Client: Which surface of the target does this nanobody cover?

Consultant: The target is the Deltaproteobacteria capsular polysaccharide assembling protein CapF C-terminal domain-containing protein. The binder covers an exposed strand, the adjoining turn and the glycine-rich tail. All structures and binding outcomes here are computed, not measured.

Client: These are the sequences, numbered sequentially along each chain rather than by an antibody scheme.

Target: MRGVSVRPVQTFTDPRGVLEKLHPEPVLGEVYLVRVAPGASRGHHLHRRMGEWFTAISGRGVLGLFAPETGELEHLPLHGARVYVPPGVAHALFAEVGDAPWVVLACAEGGHDPEDVERVVVPGPGGEGW

Starting binder: QVQLVESGGGLVQAGGSLRLSCAVSGRTSSVRFVGWFRQAPGKEREFVATIYLGQDVTLYADSVKGRFTISRDTAKNMVFLQMNSLKIEDTALYYCAVIPSRRTLILRREDDYDYWGQGTQVTVSS

The predicted pose of the binder on its target:
């Protein structure tokens, strides 16, 4: 999808444990966690001016990406990856059904601007049927 | 595995309205999107509209925005295309088609639609 970037999460492992570099760039805006209940989704919006980085912390799920202008639709698991979502790409977090919430770190490129939020429903990864 | 039957085509005067129906049968639990495409004489088949069945997400070609509305029956298994303010340029054979796929998709691209109906003719006269 145009403007979306997928990069590996860099990890360092030794007998003491693991260090994971979830966001190795300067923080220019809001940093927050989204805890998505099993089987639920959150987000379903786009920004016209702001991009965001997403990376998974715990649990399982997919990041849904939808470009209304082109009709492109993609679902990314975020496992071991961090994803940049540019302005104009709608996104939502879909937690897998299970015992634990899906926890995702978000790093925005700017502060919150409620006028830069547009509601756009992102189609889910499947299983809804007729 | 999935069968599609279009209906509701016919002859209509420019400026008029027509509603197309798509009946979907077979393994309908795997169907995620139902779309409409059209083919005018001597032209390639083009995207018209698509709807995601789970949450009523819709997408339209620019040429039909504001005039056409895609919807689904609350009883399910039917998708409709309400066509208002019809133009002579809307004359075409209209097909419904479905996507059961779960991977990266381009909803405007006919190659991503796996099952197709036979089509219903819409003719707009002056």
């Amino acid at each position: 999808m145009r403007g979306v970037s997928v990069r590996p999460v860099q990890t360092f492992t030794d007998p003491r444990g693991v260090l994971e570099k979830l966001h190795p760039e300067p923080v220019l805006g809001e940093v927050y966690l989204v805890r998505v209940a099993p089987g639920a989704s959150r987000g379903h919006h786009l920004h016209r001016r702001m991009g965001e980085w997403f990376t998974a912390i715990s649990g399982r799920g997919v990041l849904g990406l939808f470009a209304p202008e082109t009709g492109e639709l993609e679902h990314l698991p975020l496992h071991g990856a961090r994803v940049y979502v540019p302005p104009g790409v709608a996104h939502a977090l879909f937690a897998e059904v299970g015992d634990a919430p899906w926890v995702v770190l978000a790093c925005a490129e700017g502060g919150h601007d409620p006028e830069d939020v547009e509601r756009v429903v992102v189609p889910g990864p499947g299983g809804e049927g007729w | 595995q999935v069968q599609l039957v279009e209906s509701g085509g016919g002859l209509v005067q420019a400026g008029g309205s027509l509603r197309l129906s798509c009946a979907v049968s077979g393994r309908t639990s795997s169907v995620r999107f139902v779309g409409w495409f059209r083919q005018a004489p001597g032209k390639e088949r083009e995207f018209v509209a698509t709807i995601y069945l789970g949450q009523d997400v819709t997408l339209y070609a620019d040429s039909v925005k504001g005039r056409f509305t895609i919807s689904r029956d609350t009883a399910k298994n039917m998708v409709f295309l309400q066509m208002n303010s019809l133009k002579i340029e809307d004359t075409a054979l209209y097909y419904c088609a479905v996507i059961p796929s779960r991977r990266t998709l381009i909803l405007r691209r006919e190659d991503d639609y796996d099952y197709w109906g036979q089509g219903t003719q819409v003719t707009v006269s002056s």

Where do they meet?

Consultant: The binder's CDR3 pairs with the target's strand at Gly71 and Leu73. CDR1 and CDR2 cover the target's Phe66, Val121 and Pro123, and join framework residues around its terminal Trp130.

Client: How does L53V+T104F alter the interaction?

Consultant: It is predicted to be enhanced, so this becomes the working design. In CDR2, the smaller Val53 still touches the target's Trp130. In CDR3, Phe104 spans the target's Glu72 and Glu74, where threonine reached only Glu74. Either edit could be responsible.

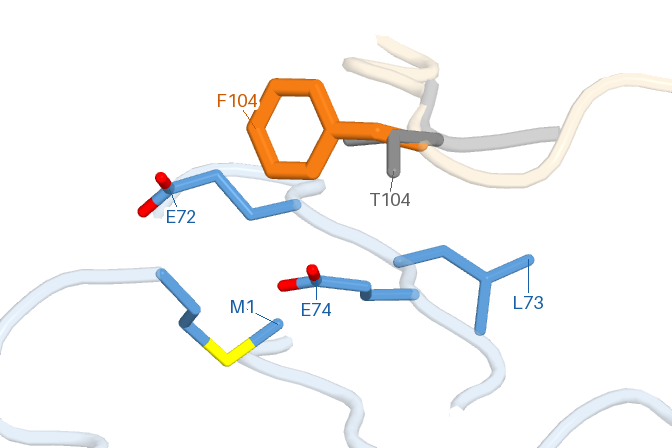
T104F near the target's Glu72, Leu73 and Glu74, with the old side chain gray, the new one orange and target residues blue. Only one of the repeated predictions is pictured each time, with dashes for its possible hydrogen bonds; the text counts only contacts that most of the models share.

Client: With G54L, would the complex be more or less stable?

Consultant: About equally stable in the model, so Gly54 stays. Leucine rests against the target's Gly129, which glycine only grazed. The binder's Arg32 shifts its hydrogen bond from Gly124 to Gly127, and Thr28 loses one to Trp130, so gains and losses may cancel.

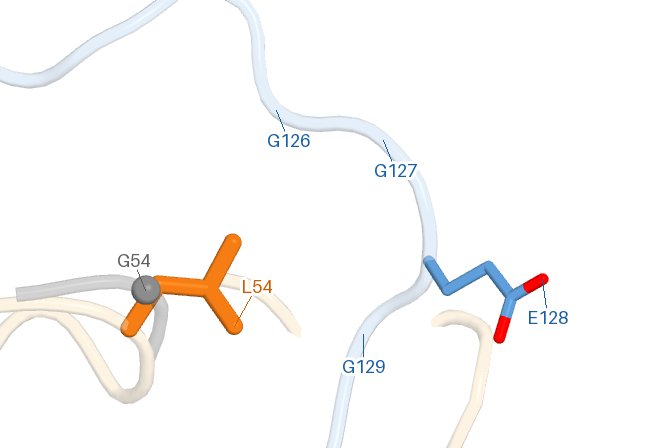
G54L beside the target's Gly126 through Gly129.

Client: Should R103V+R108L bind worse than the working design?

Consultant: Yes, worse is the prediction. In CDR3, Val103 loses the backbone hydrogen bond to the target's His75. Leu108 still touches Thr70, but cannot supply arginine's hydrogen bond to the Pro68 backbone. Either loss might matter.

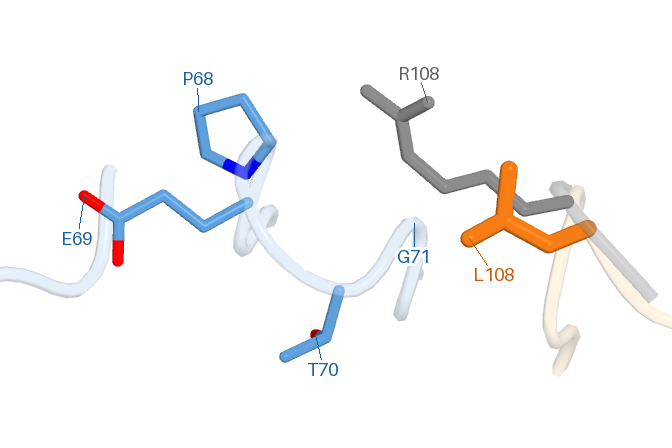
R108L beside the target's Pro68 through Gly71.

Client: Is Y52R+R108K predicted to bind less well?

Consultant: No, comparable binding is predicted, and neither edit is kept. Arg52 trades tyrosine's hydrogen bonds to the target's Gly124, Gly126 and Glu128 for a salt bridge with Glu128, which may compensate. Lys108 bonds to the Glu69 backbone instead of Pro68.

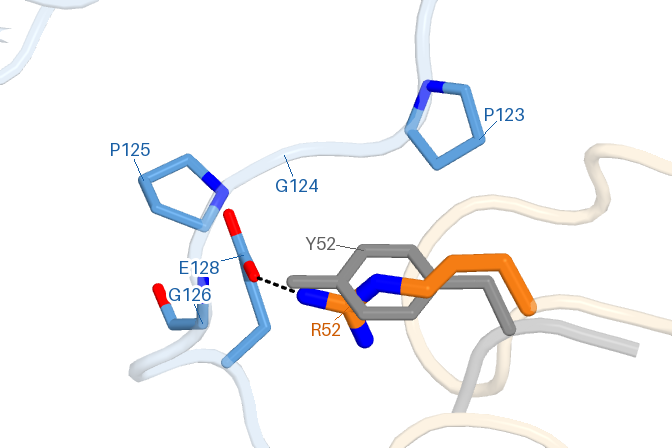
Y52R near the target's Pro123, Gly124, Gly126 and Glu128.

Client: What does Y52H+R108W do to the interaction?

Consultant: It is predicted to diminish it. His52 touches the target's Pro123 and Glu128, with neither tyrosine's hydrogen bonds nor a salt bridge. Trp108 bonds to the Thr70 backbone, while the binder's Leu107 loses its packing against Gly71. The blame cannot be divided.

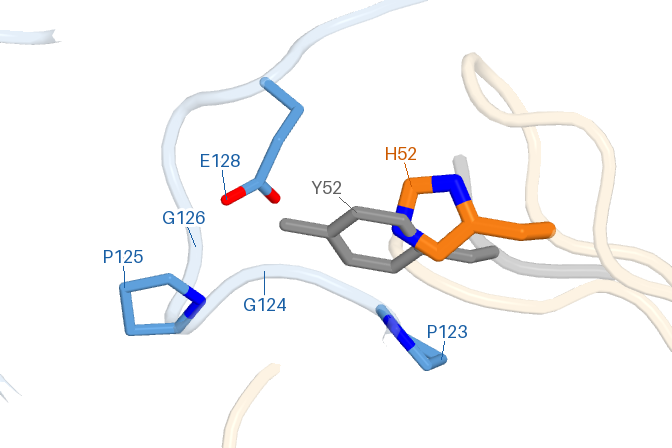
Y52H near the target's Pro123, Gly124, Gly126 and Glu128.

Client: Would F104V make the complex more or less stable?

Consultant: About equally stable, by prediction, so Phe104 remains. Valine keeps the contact with the target's Glu74 and gives up Glu72, suggesting that the ring's extra reach is dispensable.

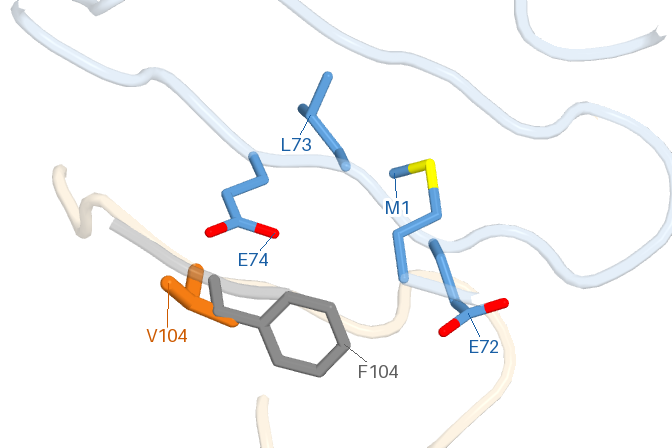
F104V beside the target's Glu72, Leu73 and Glu74.

Client: Should the R108N mutant bind worse?

Consultant: No, it is expected to bind about the same, and is set aside. Asparagine loses the hydrogen bond to the target's Pro68 and only skims Thr70 and Gly71. Arginine's contacts therefore seem inessential here.

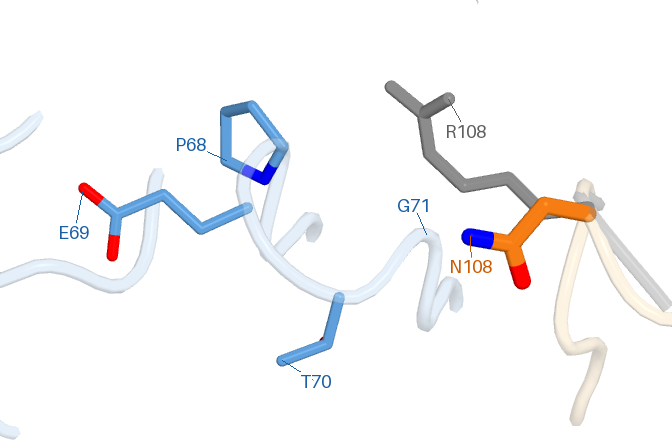
R108N beside the target's Pro68 through Gly71.

Client: Would one expect L105Y+I106R to bind less well?

Consultant: No, better binding is expected, and both edits enter the working design. Like leucine, Tyr105 lies against the target's Leu73 and pairs with its backbone. Arg106 has less contact with Glu72 than isoleucine had. A positive charge near that acidic stretch might help, but no salt bridge appears, and the contacts do not explain the gain.

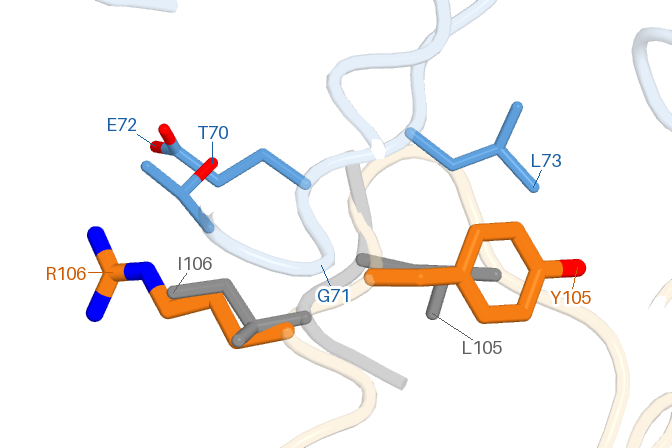
L105Y+I106R along the target's Thr70 through Leu73.

Client: How does R32N+L107S affect the interaction?

Consultant: The model has it diminished. In CDR1, residue 32 only brushes the target's tail before and after. Ser107 adds a hydrogen bond to Gly71 but loses leucine's packing there, and the binder's Phe33 parts from Pro123. Lost nonpolar contact is a plausible cause, though neither edit is isolated.

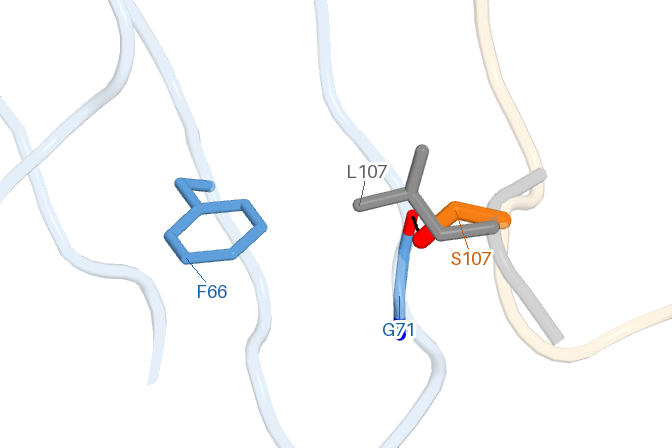
L107S near the target's Phe66 and Gly71.

Client: With V34M+R106H, is the complex more or less stable?

Consultant: It is predicted to be less stable. Met34 still meets the target's Trp130, but the binder's Val24 no longer does, perhaps because methionine crowds the pocket. His106 touches Glu72 more than arginine did, yet is mostly uncharged. Either could contribute.

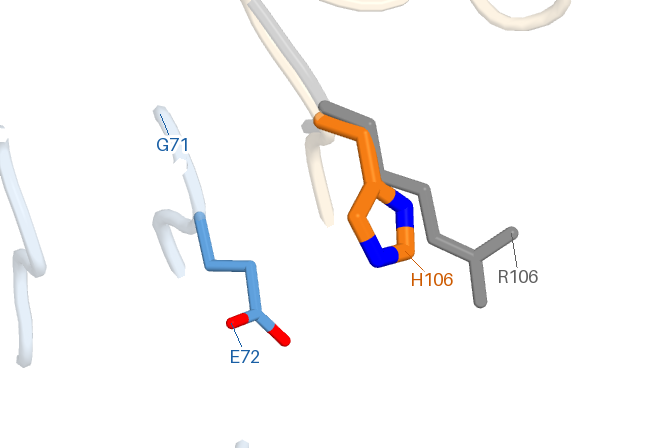
R106H beside the target's Gly71 and Glu72.

Client: Should R103N bind worse than the working design?

Consultant: No, about the same is predicted, so Arg103 stays. Arginine makes only glancing contact in this background, and asparagine restores the backbone bond to the target's His75 without evident benefit.

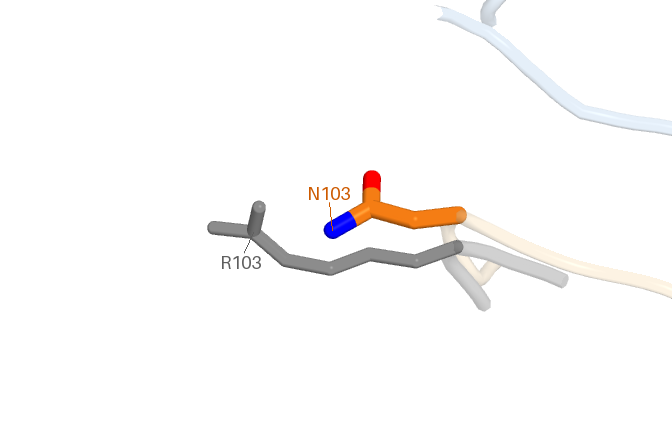
R103N, with no target residue close enough to be drawn.

Client: Is F33Y+L107Y expected to bind less well?

Consultant: Yes, far weaker binding is predicted. Phe33 sat against the target's Leu73 and Pro123, and Leu107 against Gly71. The mutant cannot be placed reliably on the target, so its contacts are unknown.

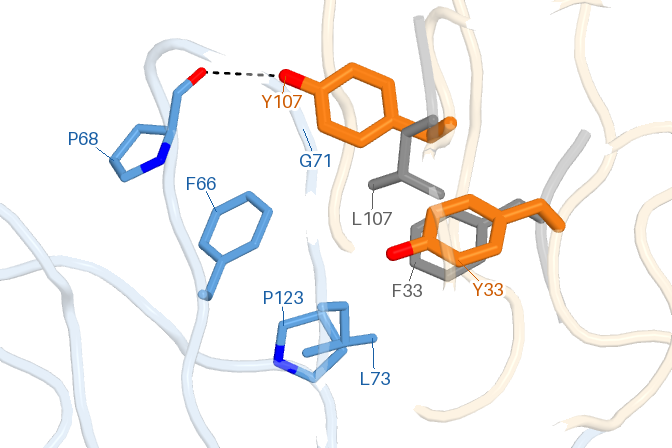
L107Y and F33Y with the target's Phe66, Pro68, Gly71, Leu73 and Pro123.

Client: How does V57Y change the interaction?

Consultant: It is predicted to be greatly diminished. In CDR2, tyrosine touches the same target residues as valine: Phe66, Val121 and Pro123. However, the binder's Leu59 loses Phe66 and Pro68, and Arg108 loses its bond to Glu69. The ring is probably too large for this hydrophobic patch and displaces its neighbors.

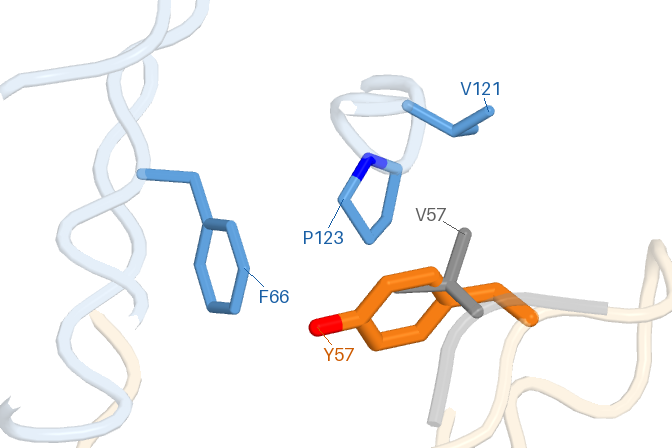
V57Y against the target's Phe66, Val121 and Pro123.

Client: Would Q55G+L107V leave the complex more or less stable?

Consultant: About equally stable in the prediction, and neither is adopted. Gln55 only grazed the target's Val121 through Pro123, and glycine makes no lasting contact. Val107 preserves both the backbone bond and the packing at Gly71, so a smaller aliphatic group apparently suffices.

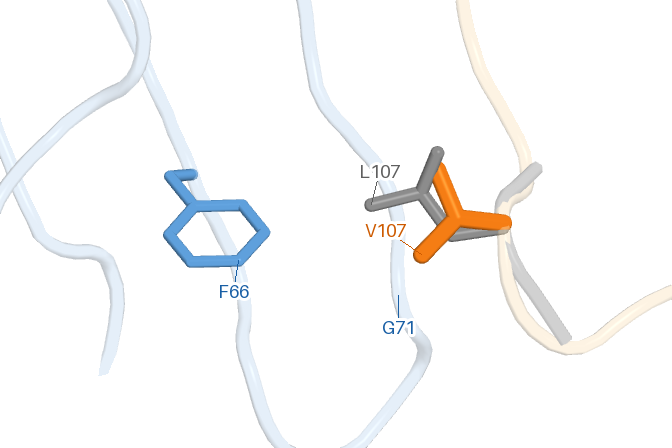
L107V near the target's Phe66 and Gly71.

Client: Should F33Y+F104Y bind worse?

Consultant: Yes, far worse by prediction. Tyr104 gains a hydrogen bond to the target's Glu72, while Tyr33 keeps Leu73 but loses Pro123. Both mutants containing F33Y fare very poorly, suggesting that a hydroxyl ill suits this nonpolar spot, although that edit never appears alone.

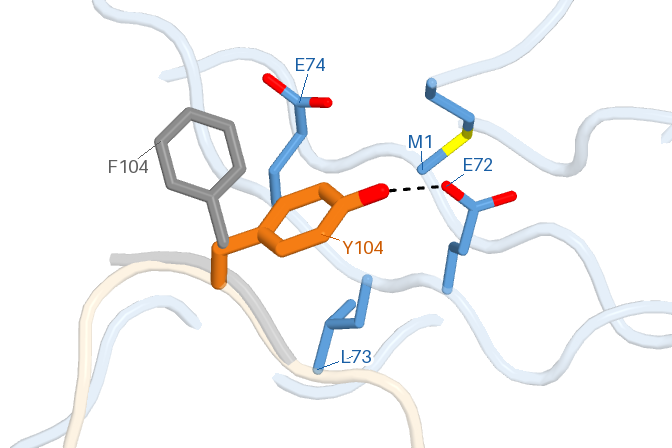
F104Y beside the target's Glu72, Leu73 and Glu74.

Client: Is V53A+R108A predicted to bind less well than the working design?

Consultant: Yes, much weaker binding is predicted. Ala53 still touches the target's Trp130, but Ala108 abandons the turn from Pro68 to Gly71. The binder's Leu59 also loses Phe66 and Pro68, and Thr28 its bond to Trp130. Since R108N was tolerated earlier, losing arginine may not be the whole cause; alanine could underfill the tryptophan pocket.

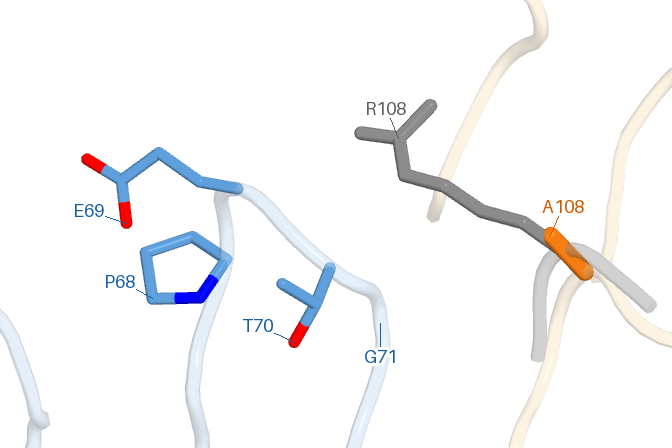
R108A beside the target's Pro68 through Gly71.

Client: How does G54L alter the interaction in the present working design?

Consultant: It is predicted to be enhanced, and the edit is kept. Leu54 lightly touches the target's Gly126, Gly127, Gly129 and Trp130, where glycine skimmed Glu128 and Gly129. The binder's Arg32 and Gln55 gain hydrogen bonds to the Gly127 and Gly124 backbones, while Thr28 loses its bond to Trp130. The tail may settle more favorably. This edit made no clear difference before L105Y+I106R, so its value seems to depend on background.

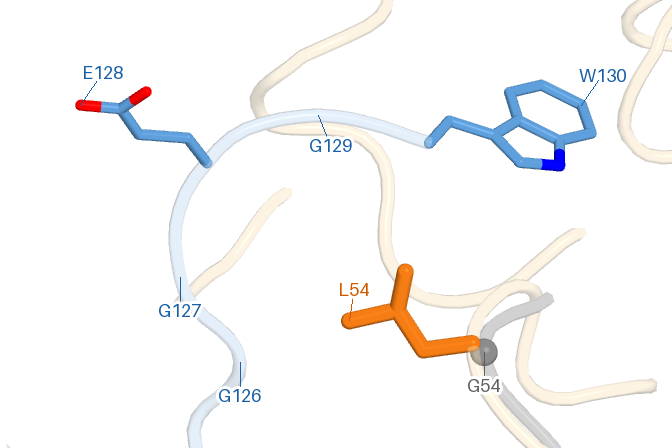
G54L beside the target's Gly126 through Trp130.

Client: Which design is best overall?

Consultant: The one carrying L53V+G54L+T104F+L105Y+I106R. It is predicted to bind far better than the start, with a confidently modelled interface.

Its sequence is: QVQLVESGGGLVQAGGSLRLSCAVSGRTSSVRFVGWFRQAPGKEREFVATIYVLQDVTLYADSVKGRFTISRDTAKNMVFLQMNSLKIEDTALYYCAVIPSRRFYRLRREDDYDYWGQGTQVTVSS

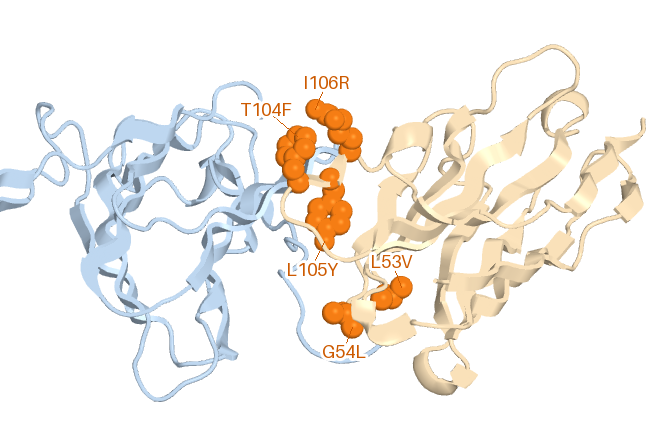
The final complex, with the target pale blue, the binder pale orange and side chains that differ from the start as orange spheres.

Client: What does this target want from a binder?

Consultant: The predictions favor CDR3 backbone pairing with the target's Gly71, Leu73 and His75. Along that strand, they favor the binder's Tyr105 and Arg106 together, phenylalanine or valine at 104, and leucine or valine at 107. Positions 103 and 108 each tolerate asparagine in place of arginine.

The target's hydrophobic patch of Phe66, Leu73, Val121 and Pro123 appears to suit the binder's Phe33, compact Val57 and Leu59. For the tail, the predictions favor valines at 24, 34, 53 and 79 around the target's Trp130, leucine at 54 in the final background, and polar groups such as Tyr52 bonding to exposed backbone.

The clearest thing to avoid is tyrosine at 57. On evidence from paired edits only, the predictions also disfavor tyrosine at 33, serine or tyrosine at 107, methionine at 34, and alanine at 53 and 108 together.